User: The target is a DUF317 domain-containing protein from Streptomyces: MTERQLAAFADTHLWRVPFDTSPRHLVGPGDDRRVTHVLAAAGWTPVSDPLASEIVLSSPDHRHSLQFEPRSSTSAWWRLRAQSTDAEPGWYAEFGELVPAEVLAAVAEALVLPPPSEPQDTLTAARDAGWDIDARGVADSPDRACRIERLREADSTTAWYVRAHDPYRGPQGPRLWHAMFEARTPEHLVQAFVTALADPAPVQRGMHER

The starting design is a 74-residue minibinder: MAVWRPELPIRVGGARYRIRIELPEGLTIEDVEEIARILAERFVRRVRPGLSSEEAQRIIEEIIRRIVEEYRRR

Backbone model:
Amino acid sequence: MTERQLAAFADTHLWRVPFDTSPRHLVGPGDDRRVTHVLAAAGWTPVSDPLASEIVLSSPDHRHSLQFEPRSSTSAWWRLRAQSTDAEPGWYAEFGELVPAEVLAAVAEALVLPPPSEPQDTLTAARDAGWDIDARGVADSPDRACRIERLREADSTTAWYVRAHDPYRGPQGPRLWHAMFEARTPEHLVQAFVTALADPAPVQRGMHER
Amino acid sequence: MAVWRPELPIRVGGARYRIRIELPEGLTIEDVEEIARILAERFVRRVRPGLSSEEAQRIIEEIIRRIVEEYRRR
Repeated sequence: MTERQLAAFADTHLWRVPFDTSPRHLVGPGDDRRVTHVLAAAGWTPVSDPLASEIVLSSPDHRHSLQFEPRSSTSAWWRLRAQSTDAEPGWYAEFGELVPAEVLAAVAEALVLPPPSEPQDTLTAARDAGWDIDARGVADSPDRACRIERLREADSTTAWYVRAHDPYRGPQGPRLWHAMFEARTPEHLVQAFVTALADPAPVQRGMHER
Repeated sequence: MAVWRPELPIRVGGARYRIRIELPEGLTIEDVEEIARILAERFVRRVRPGLSSEEAQRIIEEIIRRIVEEYRRR
């Protein structure tokens, strides 16, 4: 084959064949539509200007909203909010650009489904995946590139902070992404995040995706 | 038409990849090596655009070598 034919062949096959990527904290964002599709299928509707640079979806009862702001001037591209009601306090969570869409989709699925009837340990999946969990509830991934911190507030509520950094640049490398769950965020949402994040199964990415 | 479909496990830093390649059978070793170079260069640029030229080249050459060795063994 000619060099031109070889290059054309490589372009066709390289772009068409996805590759598997792991661990989850290093796979990149993938397809944002995985997240918004979950909410749209559950009846969430856009409340943002369709020509705007951001998307805001609202739940049918307007209790919850998801804001997706690509290229935000802040480090948070995703913001999930619950309004206060007489029965329940409001809460807030945010996620960085490079949080994998599969992980955020798991949080969205947990949000639109009924809460589990029995409480579960939020860090179970991380423990089962071999993360190092200390007595304070700080979990480190086996490669030390991802950390989940449980922060107990004075009122006995718990906030959660998650960060990932690029291990190739050493342990002091720059942060790739963060996630933050404000105190009073329902624990099963944090559990869904951790379960999807710690899942050892690879995800697919393509040559033309972010 | 006969197609060769190797799978390559590759580590770049802490990330693990499994690349699936589809090549027609009957290519010369020289053709396979040139395709492997094109694929490896584009893959490394896609997954680690921030590597130095020396780091990137080392990984590219490893990927090429593995593809060619798999082809010879088929």

Where does it sit?

Expert: The binder's first helix lies against target L6, A10 and L14 and reaches F19 and M207. Its second strand pairs with the target strand at D20 and S22, and the loop after the first helix meets target D166 and Y168. All structures and outcomes here are computed, and none has been tested experimentally.

User: What about R42K/E55M? R42, in the binder's first helix, forms a salt bridge with target D11 and touches L14. E55, in its second helix, rests on target Y168.

Expert: This candidate is predicted to bind much more weakly, so the starting design stays. No reliable bound arrangement emerges, leaving no contacts to interpret, and either replacement could be responsible.

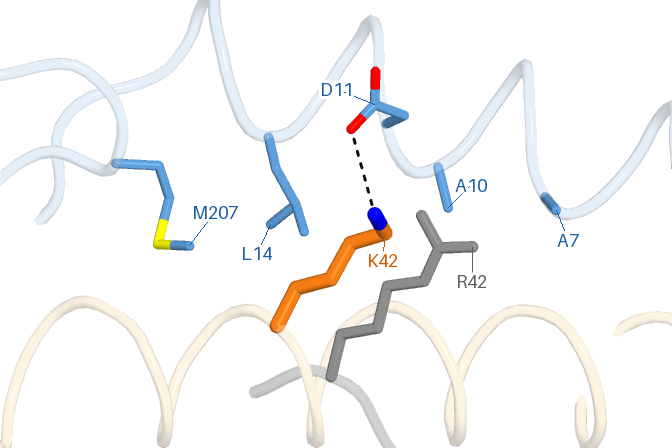
R42K near target D11 and L14, with the old side chain gray, the new one orange and target residues blue. In every panel, a dashed line is a polar contact in that particular model; the text follows the consensus of the predictions, so the two can differ.

User: And I38A/R42K? I38, also in the binder's first helix, lies against target L6, A7 and A10.

Expert: Predicted affinity is about unchanged, and neither replacement is kept. A38 only grazes target L14, while K42 touches L14 without the D11 salt bridge. New contacts, including binder F43 on target M207, may compensate. Lysine is tolerated here, which casts suspicion on E55M in the previous candidate without proving it.

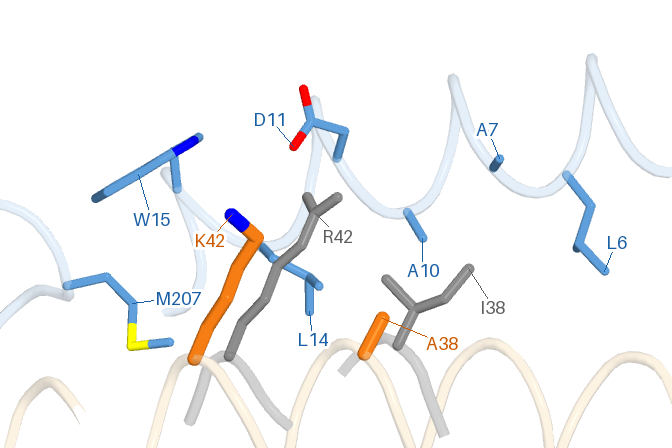
I38A/R42K with target L6, A7, A10, D11 and L14.

User: What does E34F do? In the binder's first helix, E34 touches target L6 and sits near the like-charged E3.

Expert: It is computed to be roughly neutral and is not retained. F34 lies on target E3 and L6, and binder L27 gains L6, but binder L23 loses target F9. Removing the charge repulsion seems to offer little.

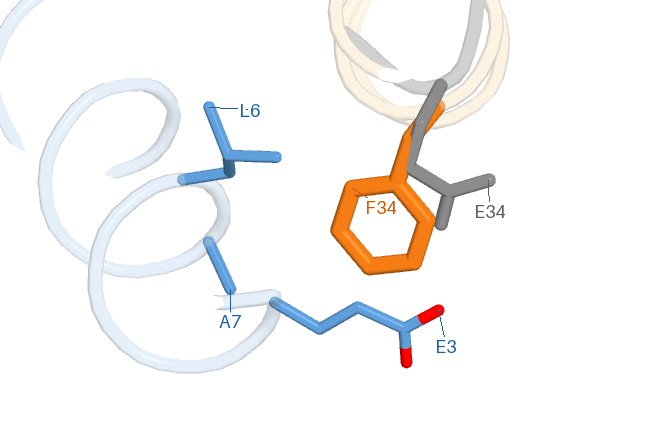
E34F beside target E3, L6 and A7.

User: How about R46I? R46, late in the binder's first helix, lies on target F19 and M207 and hydrogen-bonds to the backbone of G206, E209 and R210.

Expert: Predicted affinity falls sharply, with no dependable pose, so the starting design stands. Isoleucine cannot make those side-chain hydrogen bonds, which may matter in this design, and its branched shape may fit poorly.

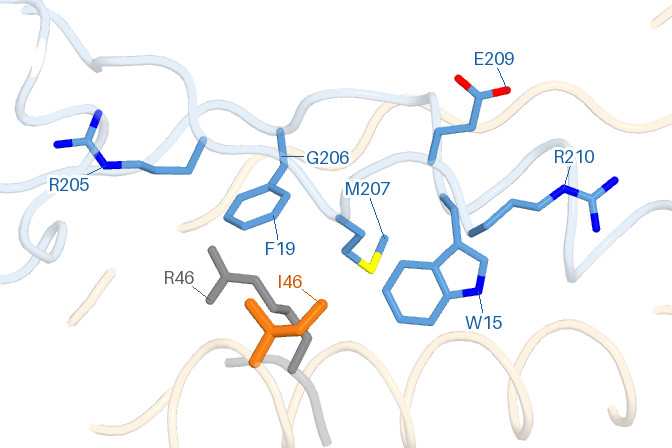
R46I with target F19, G206, M207, E209 and R210.

User: And R46W, at the same position?

Expert: It is predicted to bind more weakly and is set aside. W46 touches target G206 and M207 and hydrogen-bonds to the G206 backbone, but loses F19, E209 and R210. The rigid ring probably replaces only part of what arginine supplies here.

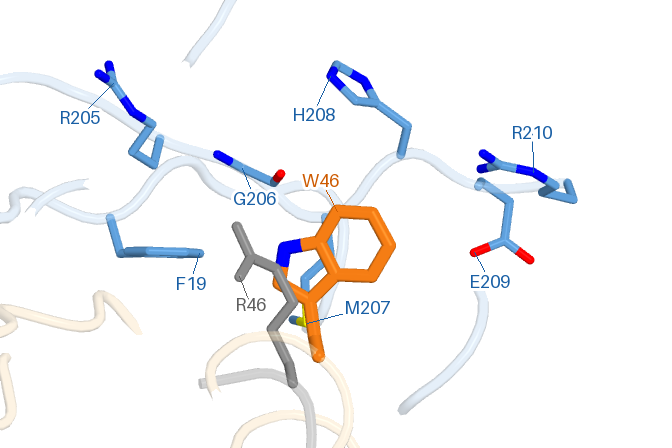
R46W with target F19 and the G206–R210 stretch.

User: What about R42H/F43D? Binder R42 pairs with target D11, and its helix neighbor F43 rests on target F19.

Expert: The pair is computed to be strongly unfavorable and is dropped. No convincing pose appears. Putting a charge against the target's F19 ring is plausibly costly, though its effect cannot be separated from R42H.

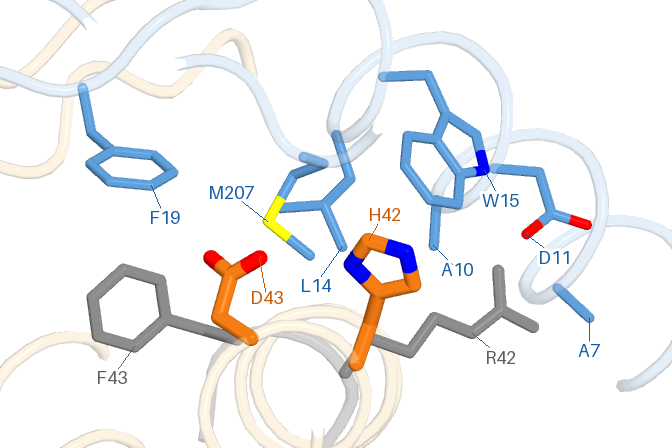
R42H/F43D laid onto the earlier design's pose, near target D11, L14 and F19.

User: Consider G14R/R46L. G14, in a binder loop, only brushes target P23, L26 and P167, while R46 has its bonds to the target backbone.

Expert: This candidate is predicted to bind far more weakly, again without a reliable pose, and the starting design remains. A bulky arginine could crowd the loop, or the loss of R46 could be to blame.

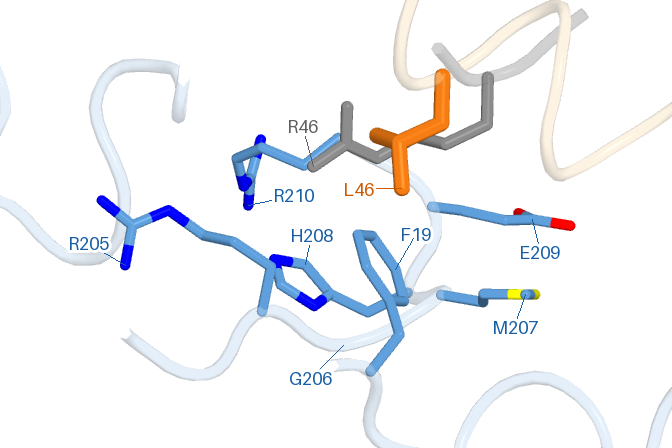
R46L near target F19, G206, M207 and E209.

User: What happens with R18K? R18, on the binder's second strand, lies against target D20 and pairs with it through the backbone.

Expert: Predicted affinity rises, making this the best design so far. K18 preserves those contacts and adds a salt bridge with target D20, while binder E55 gains one with target R169. The charge is the same, so lysine presumably just places it better.

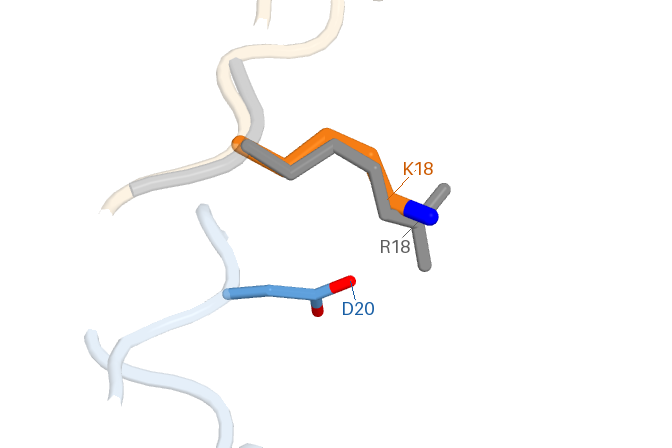
R18K beside target D20.

User: On that design, what about R16L/R48H? Binder strand residue R16 pairs with the backbone of target S22. Binder loop residue R48 forms a salt bridge with target D166 and touches Y168.

Expert: The combination is computed to be very unfavorable and is discarded. L16 keeps the backbone pairing, but H48 makes no lasting contact, and binder E55 loses its bridge to target R169. A loosened hold on this target loop is a likely cause, although R16L may contribute.

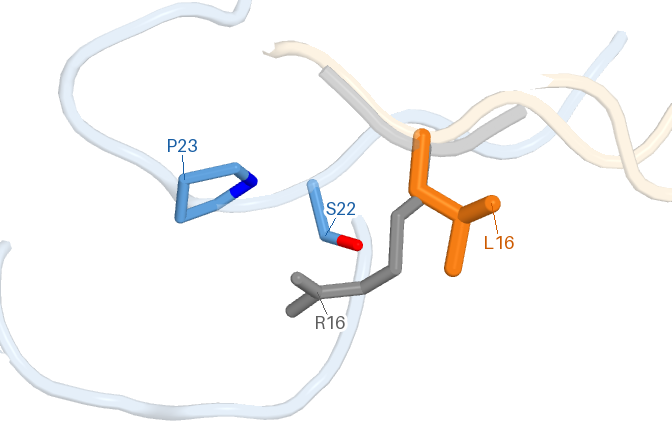
R16L near target S22 and P23.

User: And R42S/R46G? These binder helix arginines reach target D11 and L14, and F19, M207 and the nearby backbone, respectively.

Expert: Predicted affinity falls steeply, so the R18K design stays. S42 touches target L14 without the salt bridge, and G46 hardly reaches M207. Shortening both side chains probably gives up too much interface, and glycine may also destabilize the helix.

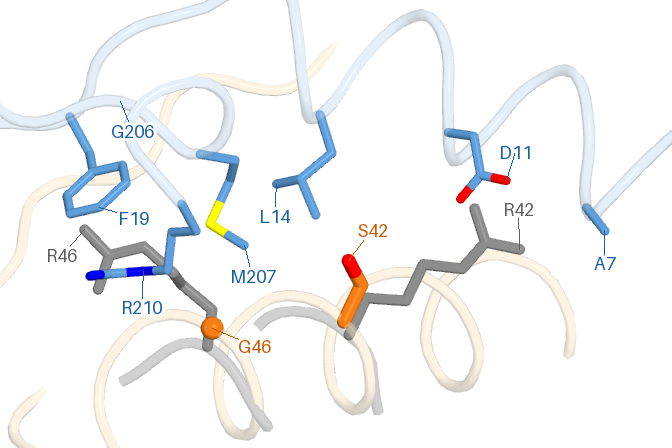
R42S/R46G with target D11, L14, F19 and M207.

User: What about I21L/L39W? Binder I21, just past the second strand, grazes target H13. Binder L39, in the first helix, touches target L14.

Expert: This candidate is predicted to bind more tightly and becomes the best design so far. L21 only brushes target L14, whereas W39 spans L14, W15 and M207. Binder I35 also gains target L14, and I38 gains W15. The large ring seems to fill a hydrophobic patch, though neither replacement is tested alone.

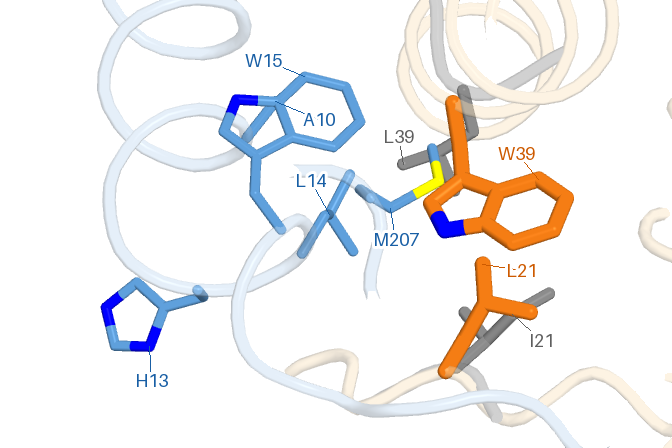
I21L/L39W with target H13, L14, W15 and M207.

User: How does R16V/P49Y fare? Binder R16 pairs with target S22, and P49, in the binder's loop, has no persistent target contact.

Expert: It is predicted to bind much more weakly and is not kept. V16 retains the backbone pairing and Y49 skims target D166, but binder R48 loses its D166 salt bridge and V47 loses target F19. Removing proline may reshape the loop. However, both candidates lacking R16 fare badly, so that arginine could matter too.

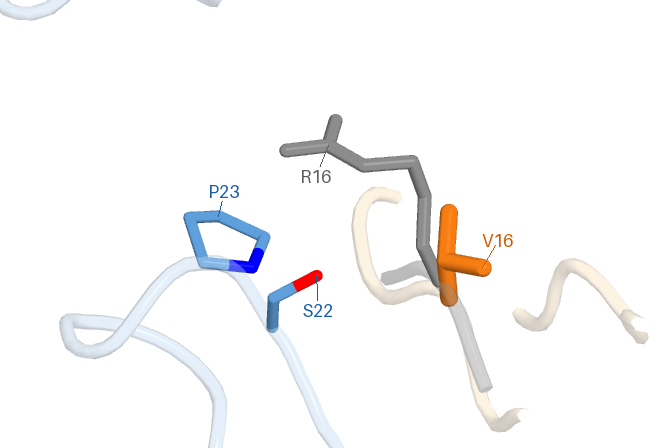
R16V near target S22 and P23.

User: What about G14S/R46L? Binder G14 still brushes target P23, L26 and P167. Binder R46 touches target F19, M207 and E209 and bonds to the nearby backbone.

Expert: The pair is computed to be favorable, giving a new best design so far. S14 hydrogen-bonds to target D143, L46 rests on M207, and binder V12 gains target Y168. The small polar serine may supply a useful anchor. R46 is evidently replaceable here, but since both the partner replacement and the background differ from G14R/R46L, the reversal has no single clear cause.

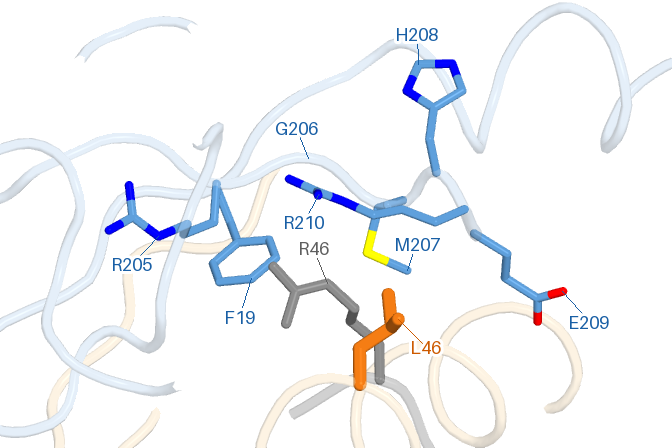
R46L with target F19, M207, E209 and R210.

User: And Y17H/R42N? Binder Y17, on the second strand, lies on target F19 and T21. Binder R42 now touches target W15, M207 and E209 and hydrogen-bonds to the M207 backbone.

Expert: Predicted affinity falls a long way, so neither is adopted. H17 hydrogen-bonds to target T21 but leaves F19. N42 keeps W15 and M207 but loses E209 and the backbone bond. Reduced aromatic packing and shorter reach could each contribute.

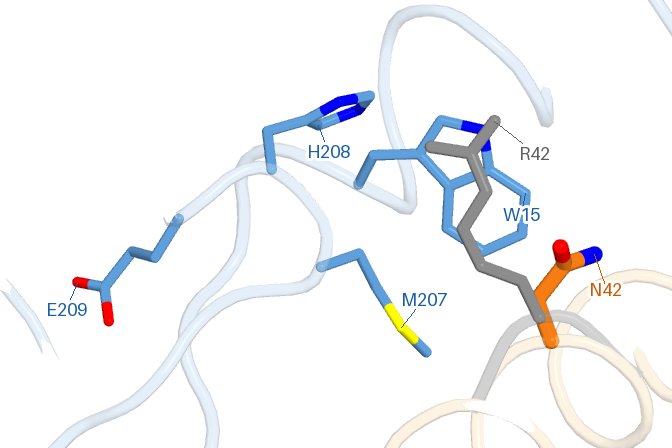
R42N with target W15, M207 and E209.

User: What about R20V/L51Y? Binder strand residue R20 touches target V17, hydrogen-bonds to the P18 backbone and forms a salt bridge with D20. Binder loop residue L51 rests on target Y168.

Expert: This is computed to be highly unfavorable and is not carried forward. V20 retains only target V17, while Y51 still lies on Y168. The lost polar bonds are the likelier explanation, though the tyrosine's effect is not isolated.

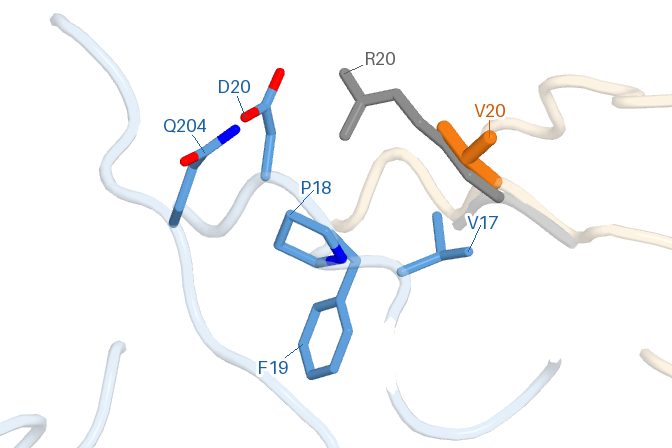
R20V with target V17, P18 and D20.

User: Which design is best overall?

Expert: The one carrying G14S/R18K/I21L/L39W/R46L, which has a confidently modelled interface and is predicted to bind much more tightly than the start.

Its sequence is: MAVWRPELPIRVGSARYKIRLELPEGLTIEDVEEIARIWAERFVRLVRPGLSSEEAQRIIEEIIRRIVEEYRRR

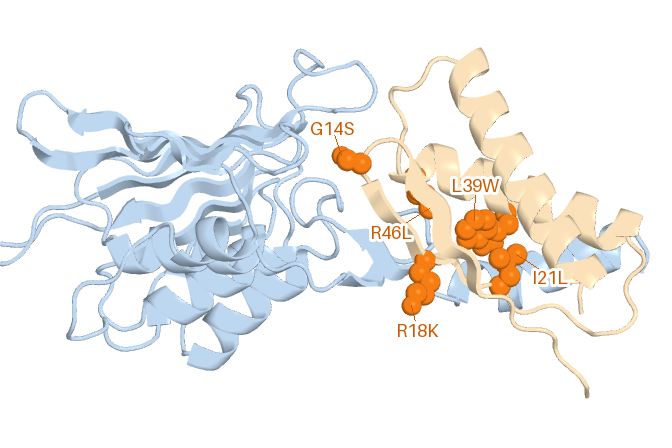
The final complex, with the target pale blue, the binder pale orange and side chains that differ from the start as orange spheres.

User: So what does this target want from a binder?

Expert: The predictions favor a strand that pairs with target D20 and S22, with lysine at binder 18 and arginine at 20 meeting D20's negative charge. They also favor hydrophobic coverage: binder W39 over target L14, W15 and M207, and Y17, F43 and V47 around target F19. On the target's loops, the preferred design sets a small hydrogen-bonding residue at binder 14 against D143 and a positive R48 against D166, with V12, L51 and E55 around Y168.

Binder 42 seems to suit a long, positive side chain. Position 46 depends on context: isoleucine and tryptophan are unfavorable in the starting design, while leucine appears in the best one alongside S14. The predictions caution against a charge at binder 43, shortening 42 and 46 together, removing R16 or R20, and disturbing the R48–P49 loop, although each of these warnings comes from paired replacements.